# Minibinder designs against a Thalassospira t-SNARE domain protein

The target is the t-SNARE coiled-coil homology domain-containing protein from Thalassospira.

Target sequence: MVDDVSYQLGEIKGLLHGISNNVTELSGKVDGMDSRLRNVEKRAAINGAISGGVISATIAGVIAGFKASTGGV

Starting binder sequence: SEVRVLMGEVKVIRGELEPLMSRLLYLAERNVELAPIGTPDSMAEIRYNFREIDSLTAQVRYLAGRLEVIRKKLEEIEKEIDAEENN

All structures and binding outcomes here are computed predictions, with no measured affinities behind them.

## Design 1

Problem: The starting binder is the first parent. How does it respond to L to R at position 25 and I to T at position 53?

Solution: Predicted binding is weaker, so the parent stays. Binder position 25 shifts from target K13 to L16, while position 53 keeps target I12 but loses Q8. Both mutations reduce hydrophobic character, and either could be responsible.

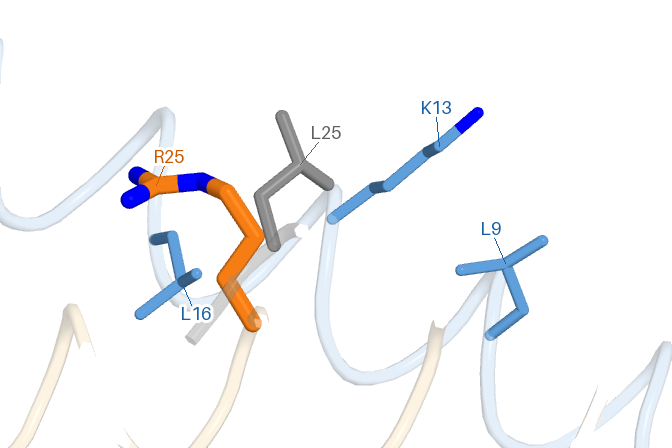
L to R at position 25 near target L9, K13 and L16, with the old side chain gray, the new orange and target residues blue. These views use one predicted model apiece and draw its polar contacts as dashes; some don't hold up in repeat predictions, and the text doesn't count them.

## Design 2

Problem: What follows from V to L at position 5 and I to M at position 70?

Solution: The pair is predicted to be harmless, but is not kept. Binder position 5 gives up only a glancing contact with target K67, and M70 lies against target F66 as isoleucine does.

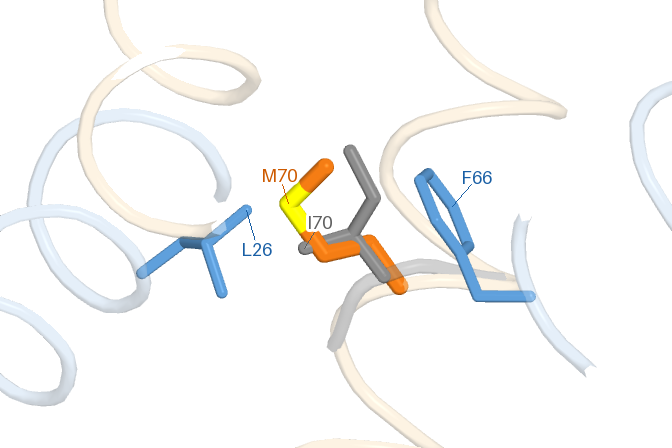
I to M at position 70, with target L26 and F66.

## Design 3

Problem: How do M to I at position 43 and R to I at position 71 fare?

Solution: The design badly underperforms the parent in silico and yields no reliable bound structure. In the parent, binder R71 rests on target L26 while M43 has no stable partner, making position 71 the likelier cause.

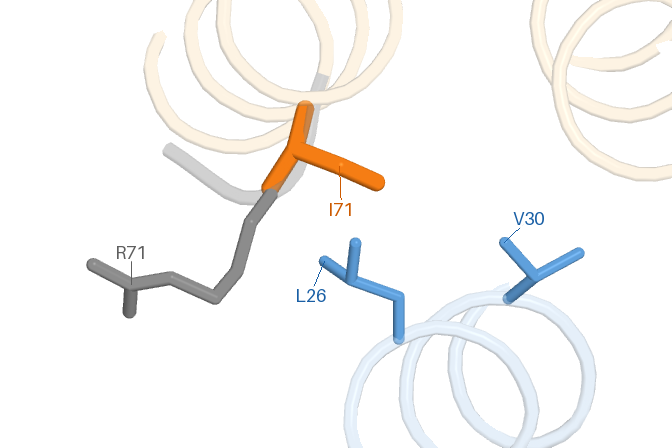
R to I at position 71, with target L26 and V30.

## Design 4

Problem: What is the effect of S to F at position 1 and L to I at position 74?

Solution: Predicted affinity decreases, and the binder's placement becomes uncertain. The parent's S1 makes no lasting contact, whereas its L74 meets target M33. Isoleucine branches closer to the backbone and may fit there less well, though its effect is not isolated.

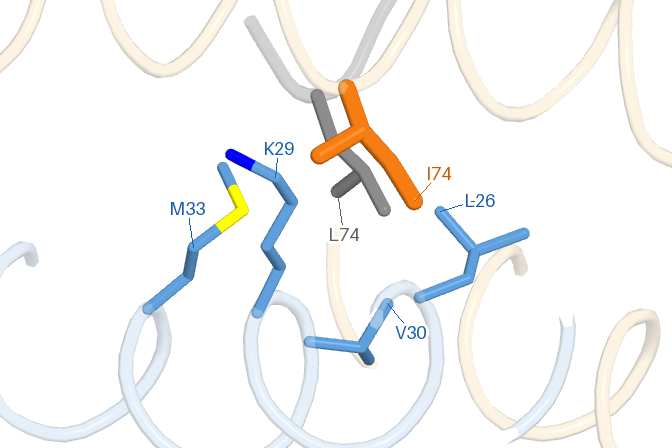
L to I at position 74, with target L26, K29, V30 and M33.

## Design 5

Problem: What happens with A to F at position 28 and E to Y at position 78?

Solution: This is a far poorer predicted binder, with no dependable model of the complex. Phenylalanine may be too bulky where binder A28 meets target L9, and tyrosine cannot replace binder E78's salt bridges to target K29 and R36.

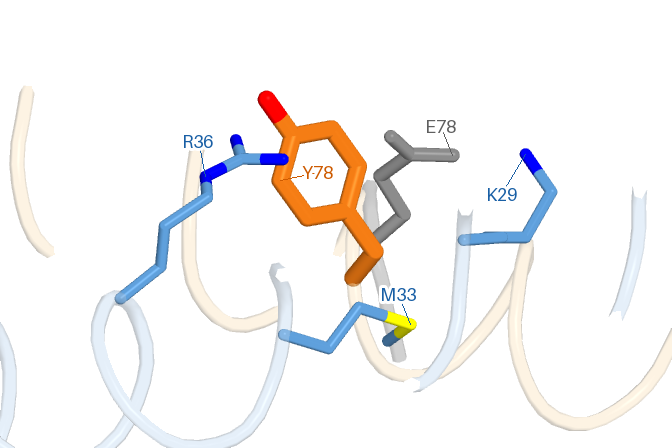
E to Y at position 78, overlaid on the parent's pose, with target K29, M33 and R36.

## Design 6

Problem: How does the parent respond to E to S at position 2 and E to L at position 84?

Solution: Predicted binding is stronger, and this design becomes the parent. Binder S2 still touches target I63 but no longer holds a negative charge near target E41. Binder L84 offers a hydrophobic side chain to target I55, where glutamate lay against V40 and I55. Nearby, binder I81 shifts from target L37 to M33, and binder E80 leaves target T58. Less repulsion or a better hydrophobic match could explain the gain.

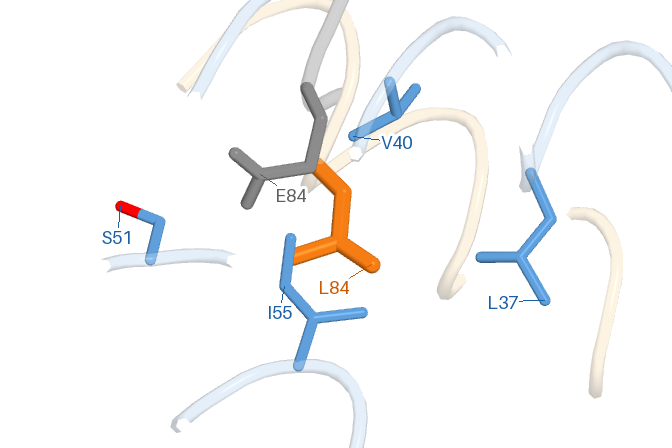
E to L at position 84, with target L37, V40 and I55.

## Design 7

Problem: What do N to L at position 31 and V to A at position 32 do?

Solution: Together they are predicted to be very harmful, and no trustworthy binding mode emerges. In the parent, both positions touch target V5, and V32 also reaches target L9. Alanine may be too small to cover that hydrophobic patch.

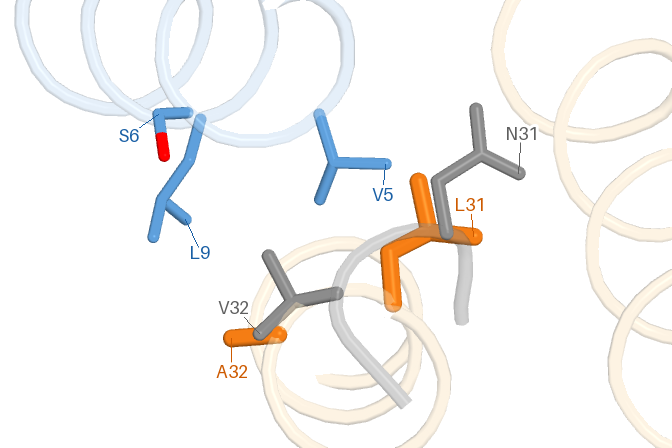
V to A at position 32 and N to L at position 31, with target V5, S6 and L9.

## Design 8

Problem: What comes of M to L at position 21 and I to R at position 53?

Solution: Predicted affinity decreases sharply, and the complex cannot be modelled with confidence. The parent's M21 spans target L16 and I19, and its I53 meets target I12. A charge on this hydrophobic stripe is a plausible cause, as is losing methionine's reach.

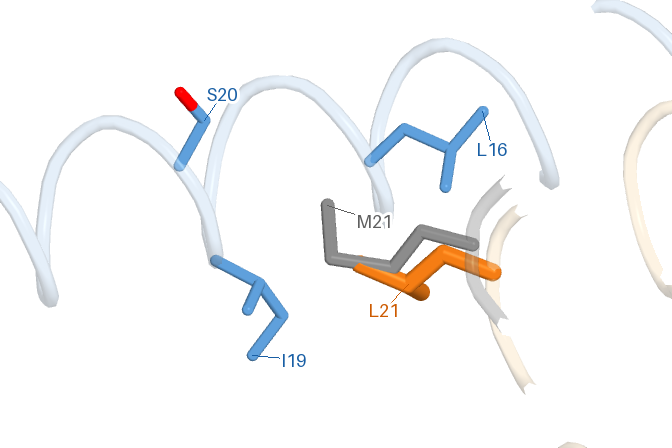
M to L at position 21, with target L16, I19 and S20.

## Design 9

Problem: How do L to Y at position 24 and E to W at position 78 perform?

Solution: Predicted binding is much weaker, with no reliable placement on the target. Tyrosine may crowd target I12, the partner of binder L24. Tryptophan removes the charge that binder E78 presents to target K29 and R36. Both designs with an aromatic at position 78 fare badly, although each carries another mutation.

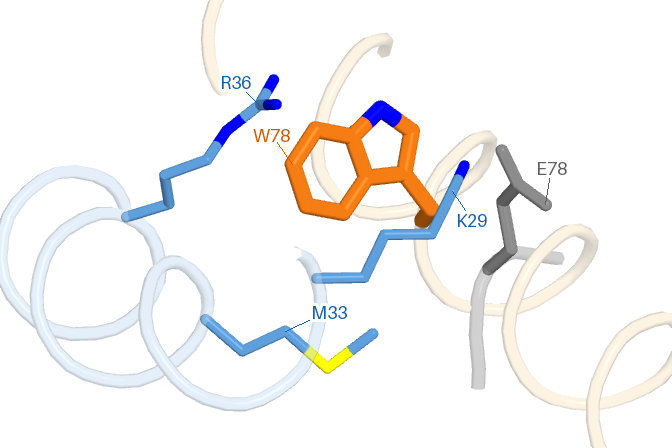
E to W at position 78, with target K29, M33 and R36.

## Design 10

Problem: What results from F to Y at position 50 and L to M at position 74?

Solution: Predicted affinity is about the same, and the parent stays. Binder Y50 keeps target Q8 but loses V5, while binder M74 keeps target V30 and M33 but loses L26. Binder I53 also leaves target I12. The remaining packing apparently suffices.

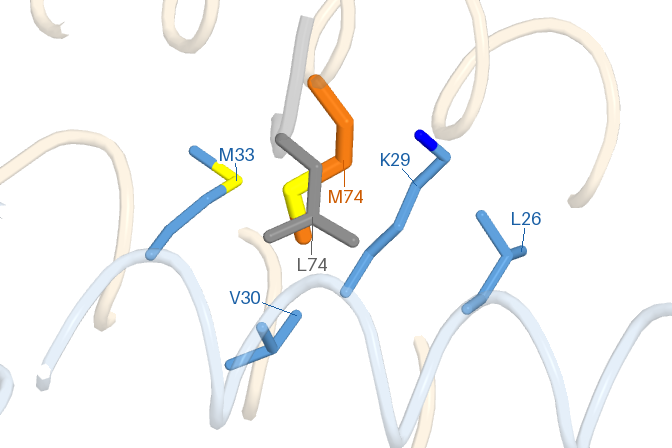
L to M at position 74, with target L26, V30 and M33.

## Design 11

Problem: What is the outcome of P to K at position 36 and F to Q at position 50?

Solution: The design outperforms the parent in silico and replaces it. Binder Q50 trades phenylalanine's packing against target V5 and Q8 for a hydrogen bond to Q8, and binder I53 loses target I12. Position 36 only grazes target V2 before and after. The polar pairing may help, as may removing a proline from the binder's first helix.

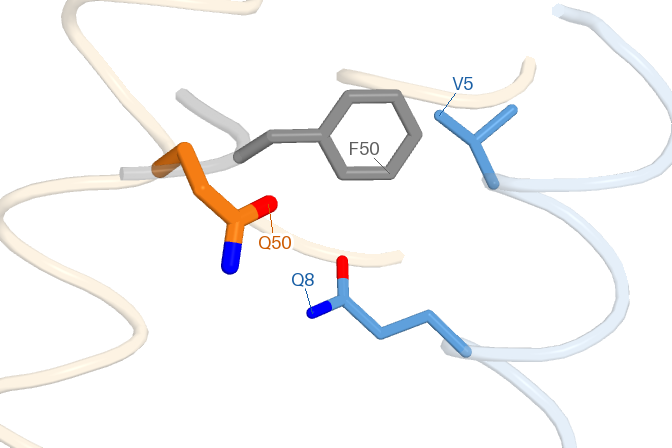
F to Q at position 50, with target V5 and Q8.

## Design 12

Problem: What happens with T to F at position 57, V to Y at position 69 and R to F at position 71?

Solution: The result is a much poorer predicted binder and is dropped. Binder F57 engages target L15 more fully, Y69 keeps target F66, and F71 reaches target K29 as well as L26. Binder V3 loses target M33, but the contacts do not explain so large a decline.

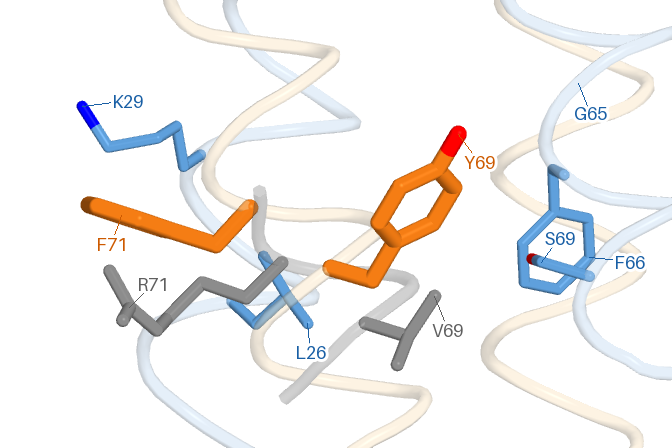
R to F at position 71 and V to Y at position 69, with target L26, K29 and F66.

## Design 13

Problem: How do D to E at position 82 and L to I at position 84 fare?

Solution: Predicted binding is essentially unchanged, so the parent remains. Binder E82 preserves the salt bridge to target R36. Binder I84 keeps target V40, loses I55 and forms a backbone hydrogen bond with target R43. Conserving charge and hydrophobicity seems sufficient here.

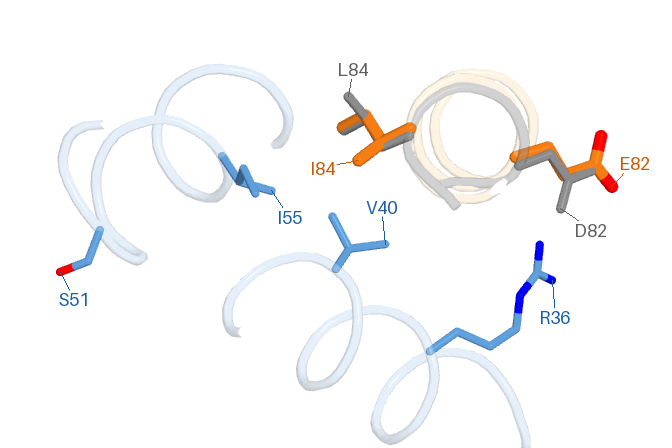
L to I at position 84 and D to E at position 82, with target R36, V40 and I55.

## Design 14

Problem: What follows from N to S at position 31 and K to D at position 73?

Solution: These mutations are predicted to be harmless, though neither is carried forward. Binder S31 still meets target V5, and position 73 moves from target V62 to F66. Neither residue at 73 forms a salt bridge with the target, perhaps explaining why charge reversal is tolerated.

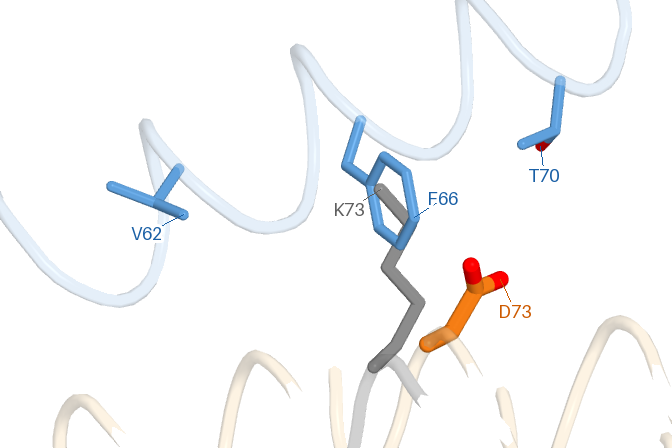
K to D at position 73, with target V62, F66 and T70.

## Design 15

Problem: What do S to E at position 2 and N to L at position 31 do?

Solution: The design roughly matches the parent in silico and is not kept. Binder E2 now only brushes target I63, and L31 retains target V5. Binder V10 and A28 gain target L26 and I12 respectively, while binder V3 loses target M33. Although the parent differs, tolerance of L31 points to position 32 in design 7, and tolerance of E2 points to position 84 in design 6.

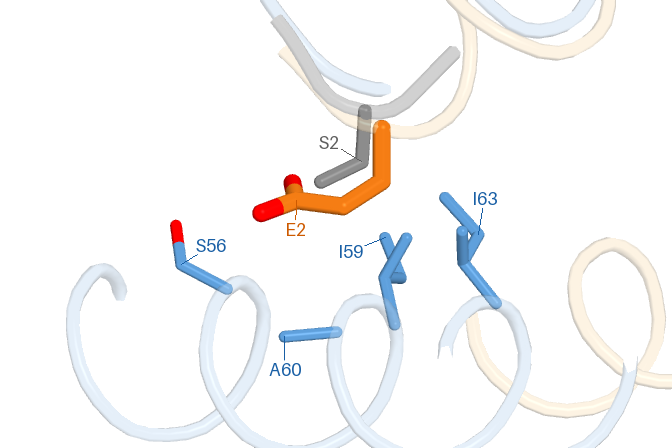
S to E at position 2, with target I59, A60 and I63.

## Design 16

Problem: What comes of S to E at position 2, M to K at position 7 and E to V at position 76?

Solution: Predicted affinity increases, making this the new parent. Binder K7 keeps methionine's contact with target V30 and adds salt bridges to target D31 and D34. Binder V10, I70 and L74 all gain contact with target L26. Binder E2 loses target I63, and position 76 has no regular partner before or after. Lysine, with its hydrocarbon stem and charged tip, is the likeliest contributor, though it is not tested alone.

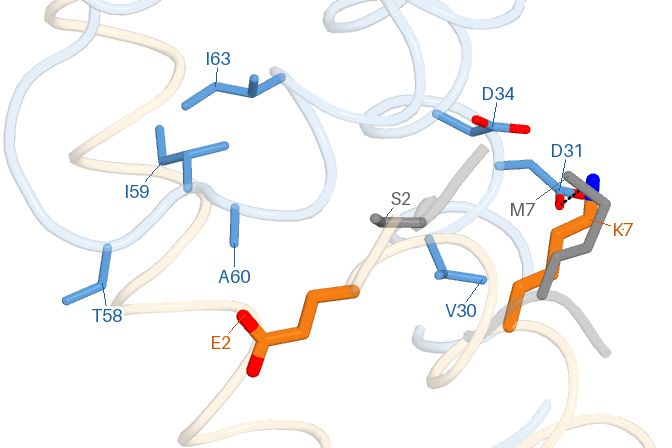
M to K at position 7 and S to E at position 2, with target V30, D31, D34 and I63.

## The best design and what the target wants

Design 16 is the best overall, a far better predicted binder than the start. It carries M to K at position 7, P to K at position 36, F to Q at position 50, E to V at position 76 and E to L at position 84. Position 2 is back to its original E.

Final sequence: SEVRVLKGEVKVIRGELEPLMSRLLYLAERNVELAKIGTPDSMAEIRYNQREIDSLTAQVRYLAGRLEVIRKKLEVIEKEIDALENN

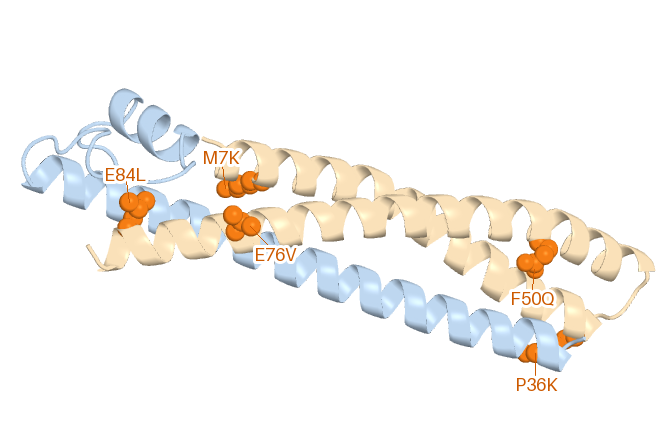
The final complex, with the target pale blue, the binder pale orange and side chains that differ from the start as orange spheres.

The predictions favor two binder helices covering the target's long hydrophobic stripe. Binder M21, L24, A28 and V32 supply nonpolar side chains along target V5 to I19. Binder L74, I77 and I81 continue over target L26 to L37, and leucine or isoleucine at position 84 suits the patch around target V40.

Beside the stripe, they favor complementary polar groups: lysine at binder position 7 for target D31 and D34, glutamine at 50 for target Q8, and arginine at 71 for target E25. Acidic side chains at binder positions 78, 82 and 85 surround target R36, with E78 also reaching target K29.

Because the mutations come in groups, the warnings are inferences. The predictions argue against aromatics at binder positions 24, 28 and 78, hydrophobic replacements for R71, shrinking V32, isoleucine at 74, and polar or charged residues at 25 and 53.